# A minibinder for a cyanobacterial putative restriction endonuclease domain

The target is a putative restriction endonuclease domain-containing protein from Cyanophyceae, and the sequence may cover just one of its domains.

Target sequence: MAGASDGYVTIAGNLFALLINYLGHSGGRTYMSDMKAHIEITNTFFYPDIMVICDARDKALPNHKKYICLIVEILFDQKLANYFVFPTI

Starting minibinder: LPSIRLSAPSKKLRKKLKEIMKKVAKEYKKNGEDIDDMEIEIDDDGVTISSDDFDKDSKEFKFVTKVIKEYLDALLKVKSSKELKDLMKDQ

Predicted structure:
Amino acid sequence: MAGASDGYVTIAGNLFALLINYLGHSGGRTYMSDMKAHIEITNTFFYPDIMVICDARDKALPNHKKYICLIVEILFDQKLANYFVFPTI
Amino acid sequence: LPSIRLSAPSKKLRKKLKEIMKKVAKEYKKNGEDIDDMEIEIDDDGVTISSDDFDKDSKEFKFVTKVIKEYLDALLKVKSSKELKDLMKDQ
Repeated sequence: MAGASDGYVTIAGNLFALLINYLGHSGGRTYMSDMKAHIEITNTFFYPDIMVICDARDKALPNHKKYICLIVEILFDQKLANYFVFPTI
Repeated sequence: LPSIRLSAPSKKLRKKLKEIMKKVAKEYKKNGEDIDDMEIEIDDDGVTISSDDFDKDSKEFKFVTKVIKEYLDALLKVKSSKELKDLMKDQ
């Protein structure tokens, strides 16, 4: 991964902090870019910048998450290469 | 431009995300907030908000965080894990 810019880290950090605080006692979980997302329908794996998990079943999955309710990607200076596209069907 | 992209793996979740984004945008316009300066793109996979500035105090960052909060609030009010699983079943 290319080195993180100050702008990227600031935006990601502010969103992460807001999400952690907002979800505090609700049971939702927020992860930063080191947790792998698994999109089962295409058997695809990637690392979102931030993802939110709303299903307790993912607690049993230490290395990847399948039951994702929100994906956030922060695109700074490399718009074309870096976000995940879901199948249209 | 820096961009924040919001998406979700299931088609039903993406539909709800788009509905919430449109609702929040309509509320901002009703309240006299000018959101036409933000570049907002909606496609099949999600929504992208682009701006020169996403400082934590900017209207752009506040718009994005309001969309996220309302979306997650709608999901977390779901009383049944079966209802939540139905929303996520195309993942």

Nothing here was measured experimentally: all structures and effects on binding are computational predictions.

## The strand pairing and the third helix

The first variant, S7Y + I68M, left predicted binding unchanged. Position 7, in the binder's first strand, kept its backbone hydrogen bond with target I71, and the tyrosine added side-chain contact there. In the second helix, M68 reached beyond target L70 to L15 and L19. Meanwhile, binder R5 lost target Y83, and the starting design remained the current lead.

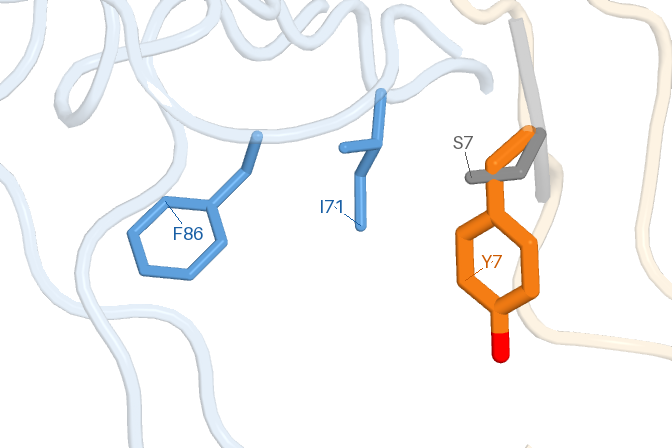
S7Y beside target I71 and F86, with the old side chain in gray, the new one in orange and target residues in blue. Each close-up shows one of several predicted models, with close polar atoms joined by dashes; the text follows the consensus of the predictions, so the two can differ.

P2I + S7F also ranked about level with the start. I2 added target I11 to its contact with F76, and F7 lay against target I71 and F86. However, binder I4 lost target I11 and L15, so the new hydrophobic contacts may simply have replaced old ones.

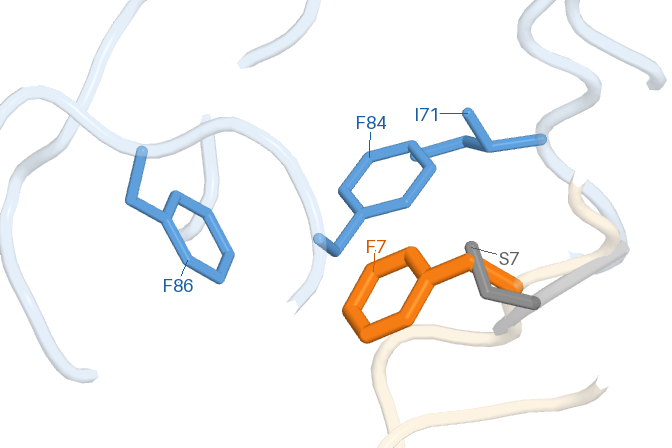
S7F with target I71, F84 and F86.

With K56F + M88R, predicted affinity held steady. F56, in a binder loop, settled against target N14, which the lysine had only grazed. In the third helix, R88 gave up the methionine's contacts with target Y67 and I68 and found no stable partner.

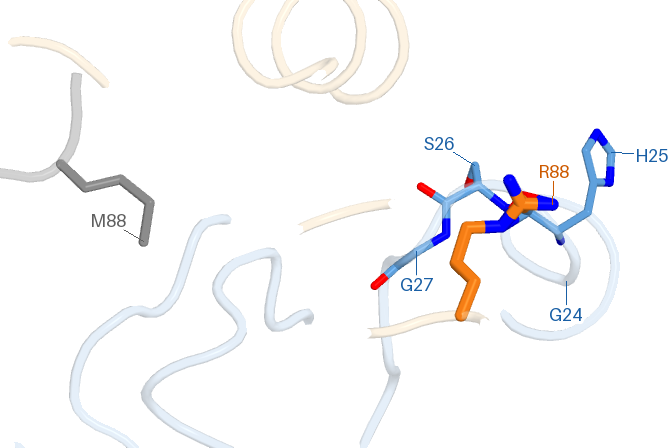
M88R near target G24, H25, S26 and G27, with the old binder overlaid on the new pose.

T65V + M88Q made no appreciable difference to the ranking. Valine, similar in shape to threonine, kept the second helix in contact with target L18. Q88 lost target I68 but stayed against Y67 and hydrogen-bonded to its backbone, suggesting that this loop could accept a polar neighbor.

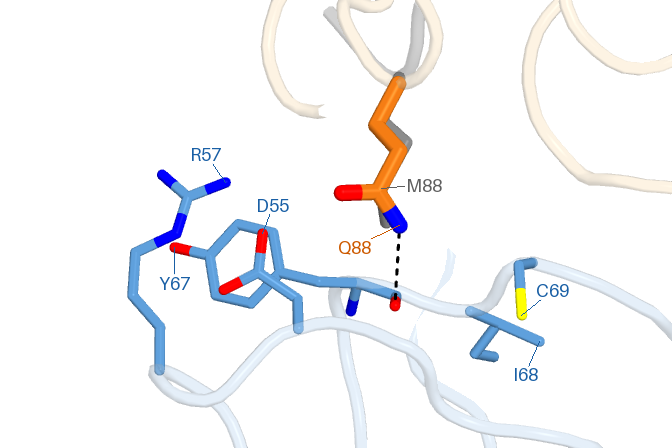
M88Q among target D55, R57, Y67, I68 and C69.

## The hydrophobic face and its rim

R14L + D44Y + K56R + L72S was predicted to bind about as well as the start. Binder L14 lost target F86, Y44 stayed clear of the target, and R56 met target N14. The small S72 kept target L23 but no longer reached V52. Nearby, binder I68 gained target L15 and L19, perhaps compensating.

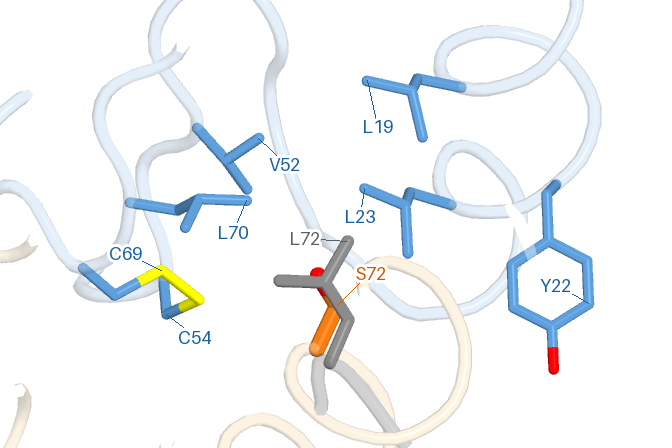
L72S with target L19, Y22, L23, V52 and L70.

Predicted binding was again unchanged with L6F + T65V + D73E + K85L. F6 and V65 kept their target partners, V72 and L18, while E73 still only brushed target Y22. L85 removed a positive charge beside target R57 and added contact with Y67. Any relief from repulsion may have been offset by binder D45 losing target V85 and its hydrogen bond to F86.

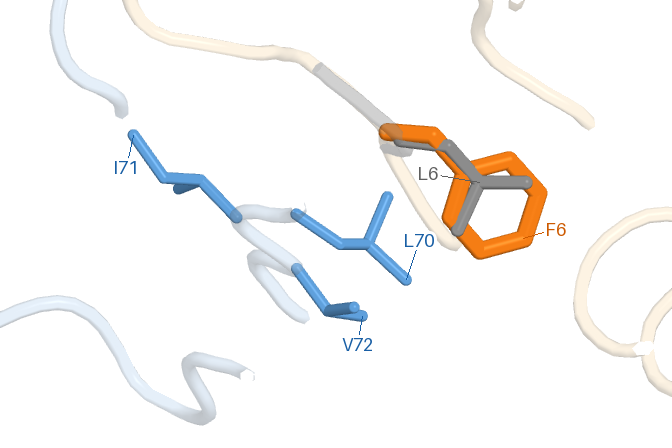
L6F beside target L70, I71 and V72.

D45N + I68M ranked better and became the current lead. N45 preserved the aspartate's contacts with target V85 and F86, including the hydrogen bond to the F86 backbone, without the charge. The longer, flexible M68 bridged target L70 and L19, plausibly filling the hydrophobic space between strand and helix. Binder R5 also gained a salt bridge with target E73 and a hydrogen bond to the F84 backbone. Neither swap was tested alone, and I68M had brought no net gain alongside S7Y.

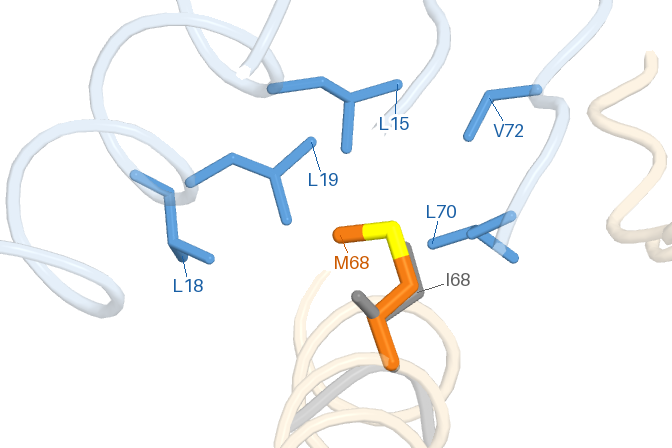
I68M among target L15, L18, L19, L70 and V72.

S3I + R14D + D73I + K85W reduced predicted binding and was discarded. I3 kept the backbone pairing with target L75 but lost the serine's hydrogen bonds to Y83. D14 traded target F86 for T88, I73 leaned on target Y22, and W85 left target R57. The whole pose shifted, so the cost could not be traced to one swap.

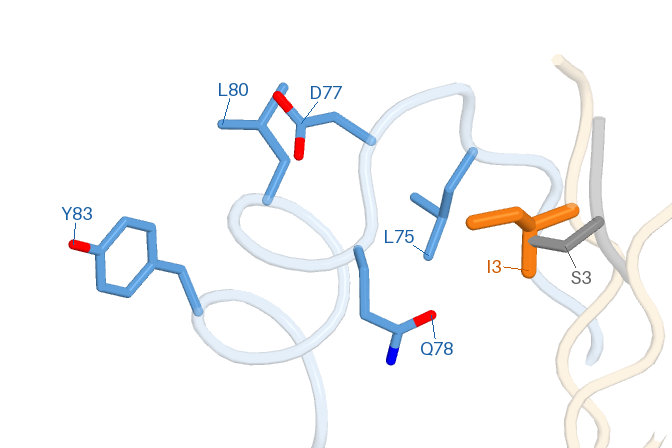
S3I with target L75, D77, Q78, L80 and Y83.

Predicted affinity decreased sharply with L1M + I4F + A8R + D73Y. F4 kept target I11 and L15 and added I74, Y73 rested on target Y22, and M1 and R8 made only glancing contact. Binder R5 lost its salt bridge and its contacts with target Y83 and F84. The bulkier F4 may have disturbed its neighbor, though the contacts did not clearly explain so large a drop.

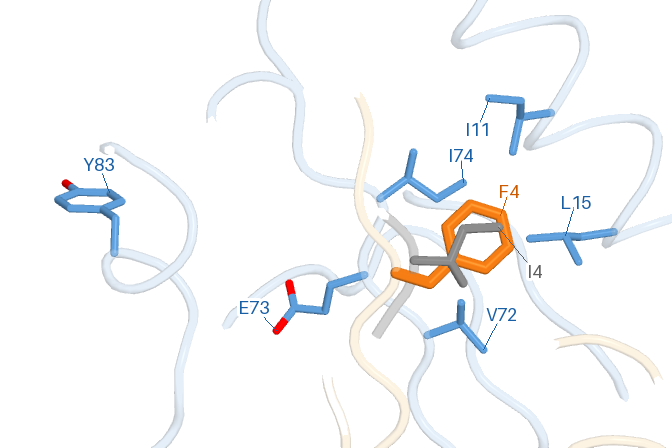
I4F among target I11, L15, V72, I74 and Y83.

T65A + L76Y ranked alongside the current lead, which was kept. A65 largely withdrew from target L18, while binder F61 gained contact with it. Toward the end of the second helix, Y76 reached target L23, G27 and C54, where leucine had made little contact, but binder L72 lost target V52.

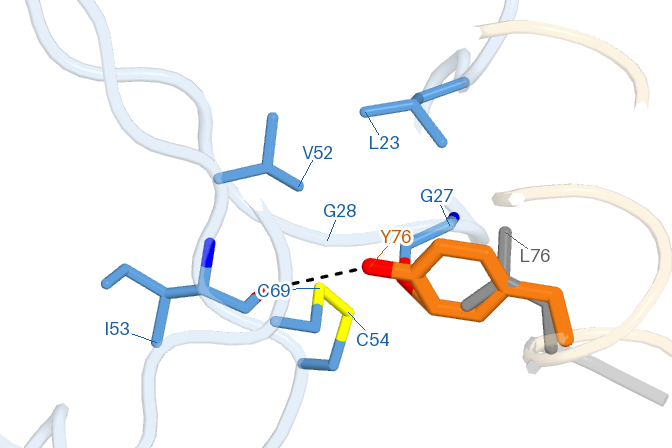
L76Y with target L23, G27, G28, V52 and C54.

## The first strand and the adjoining target helix

S3N + I4P + F54M + Q91L ranked far worse. N3 and P4 had no lasting target contacts, binder R5 lost its backbone pairing with target E73, and the pose moved. M54 kept target I11 and added A81, while L91 lost the hydrogen bond to the target I68 backbone. Proline lacks a backbone NH and fits poorly in a strand, making I4P a likely but unisolated cause.

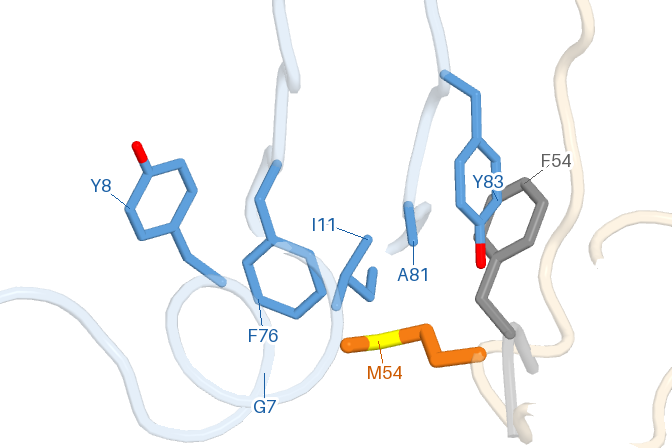
F54M near target Y8, I11, F76, A81 and Y83.

For S7T + E41S, predicted affinity stayed much the same. Threonine, well suited to strands, kept the pairing with target I71 and added side-chain contact, while position 41 remained outside the interface. Binder R5 lost its salt bridge with target E73, suggesting that this interaction was dispensable.

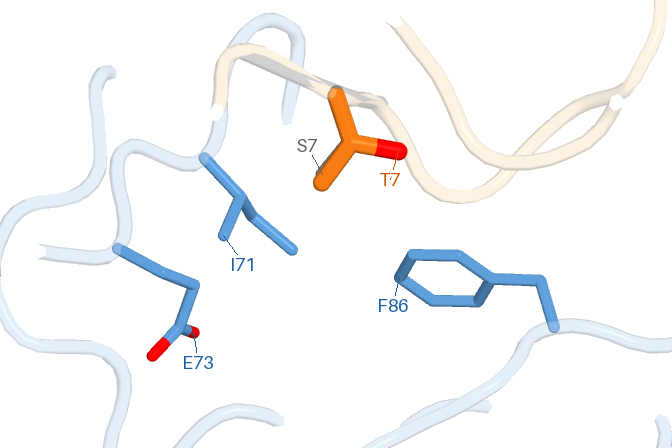
S7T beside target I71, E73 and F86.

L1I + P2L + F61L + Q91S was predicted to bind more weakly than the current lead. I1 gained a backbone hydrogen bond with target D77, and L2 added target I11. However, the smaller L61 held only target L15, losing N14, and S91 lost the hydrogen bond to target I68. These losses may have outweighed the gains at the N-terminus.

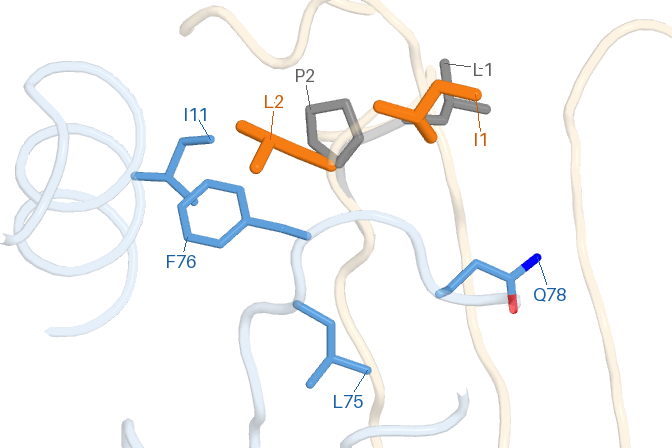
L1I and P2L with target I11, L75, F76 and Q78.

L1G + N45D + F61Y + K85D left the ranking essentially unchanged, and was not carried forward. G1 hydrogen-bonded to target D77, and D45 kept target F86 but lost V85. Y61 preserved the aromatic contact with target N14 and L15 and added a hydrogen bond to the N14 backbone. D85 formed a salt bridge with target R57 but sat near the negative D55, so reversing the charge may have exchanged one repulsion for another.

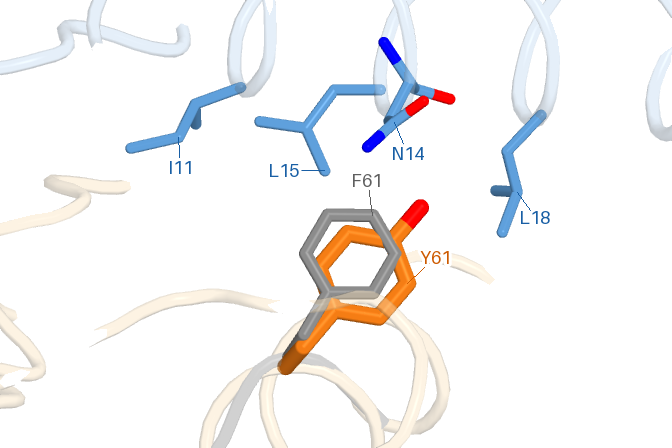
F61Y against target I11, N14, L15 and L18.

## The target loops around S26 and I68

Predicted binding improved with P9S + L13N + L76Y + M88R, which became the current lead. In the loop after the binder's first strand, P9 had rested on target I39, I68 and I71. S9, with a backbone NH and a hydroxyl to offer, instead hydrogen-bonded to the backbones of target K66 and I68. N13 made no steady contact, where leucine had made little.

Y76 lay against target L23, S26 and C54, hydrogen-bonding to S26 and the G28 backbone. R88 left target Y67 and I68 and bonded to the S26 backbone. L76Y and M88R had each appeared in a neutral variant without these hydrogen bonds, so their value may have depended on the combination.

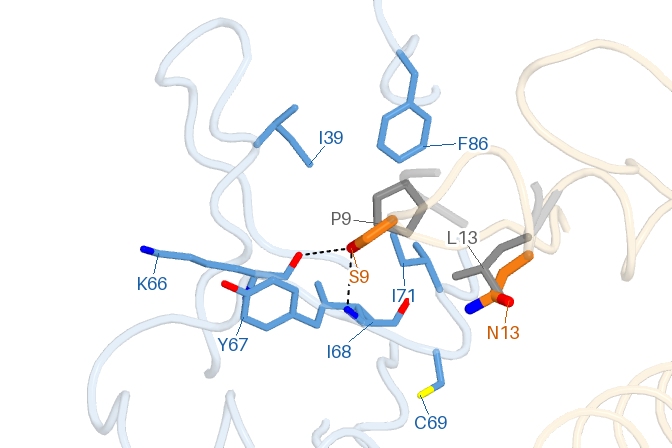
P9S and L13N with target I39, K66, Y67, I68, C69 and I71.

E60P + T65A neither raised nor lowered predicted affinity appreciably. Binder position 60 stayed away from the target. As before, A65 loosened its contact with target L18 while binder F61 picked it up, which may explain the tolerance for a smaller side chain.

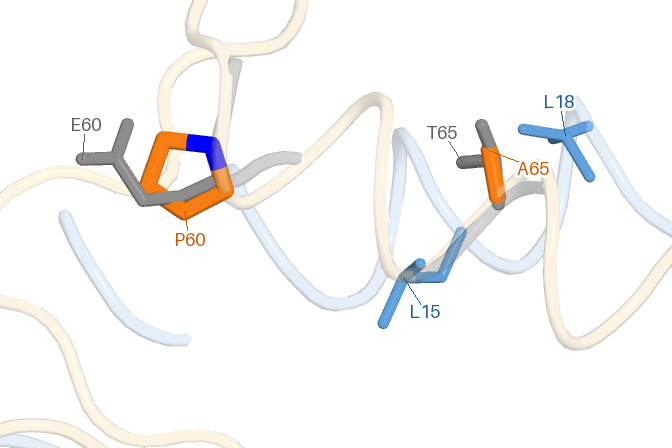
T65A and E60P with target L15 and L18.

S9P + R88M, restoring both original residues, ranked worse and was dropped. P9 regained hydrophobic contacts but lost the hydrogen bonds to target K66 and I68. M88 had no stable partner, and binder Y76 lost its hydrogen bond to target S26. The result supported S9 and R88 as a pair without separating their contributions.

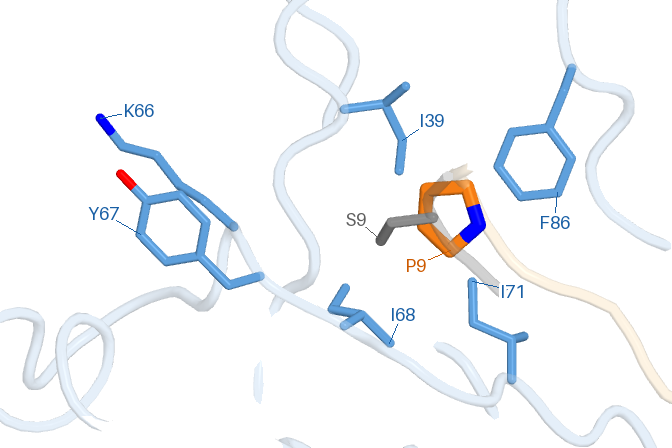
S9P among target I39, K66, Y67, I68, I71 and F86.

## What the predictions favor against this target

The best design ranked better than the start and had a confidently predicted interface. It combined D45N + I68M with P9S + L13N + L76Y + M88R.

Final minibinder: LPSIRLSASSKKNRKKLKEIMKKVAKEYKKNGEDIDDMEIEIDDNGVTISSDDFDKDSKEFKFVTKVMKEYLDALYKVKSSKELKDLRKDQ

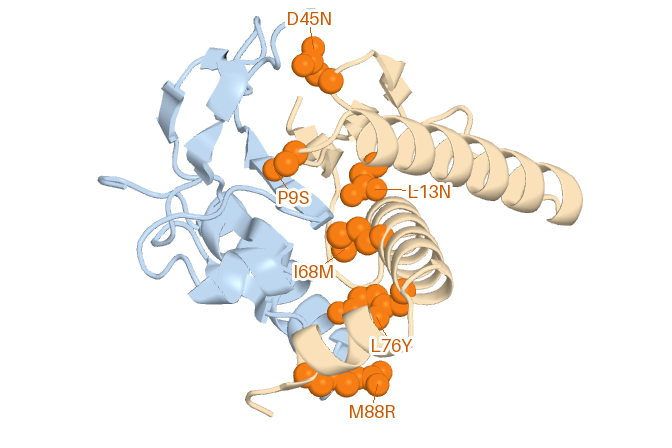
The final complex, with the target in pale blue, the binder in pale orange and side chains that differ from the start as orange spheres.

The predictions favor a binder strand whose positions 3, 5 and 7 pair through the backbone with target L75, E73 and I71. Between them, hydrophobic I4 and L6 cover target I11, L15, L70 and V72. Position 7 tolerated small and aromatic side chains, with no net gain from extra bulk.

Along the second helix, the models favor an aromatic residue at 61 against target N14 and L15, and a flexible hydrophobe such as M68 against L15, L19 and L70. Binder Y71 and L75, never varied, cover target C69. Positions 65 and 72 accepted smaller residues.

At the rim, the predictions favor hydrogen bonds to the target's loops: S9 to K66 and I68, Y76 and R88 around S26, and asparagine or aspartate at 45 to F86.

The changes to avoid are less certain, because each came with other swaps. Poorer predictions accompanied proline or phenylalanine at binder position 4, replacing S3, leucine at 61, isoleucine or tyrosine at 73, and removing S9 and R88 together.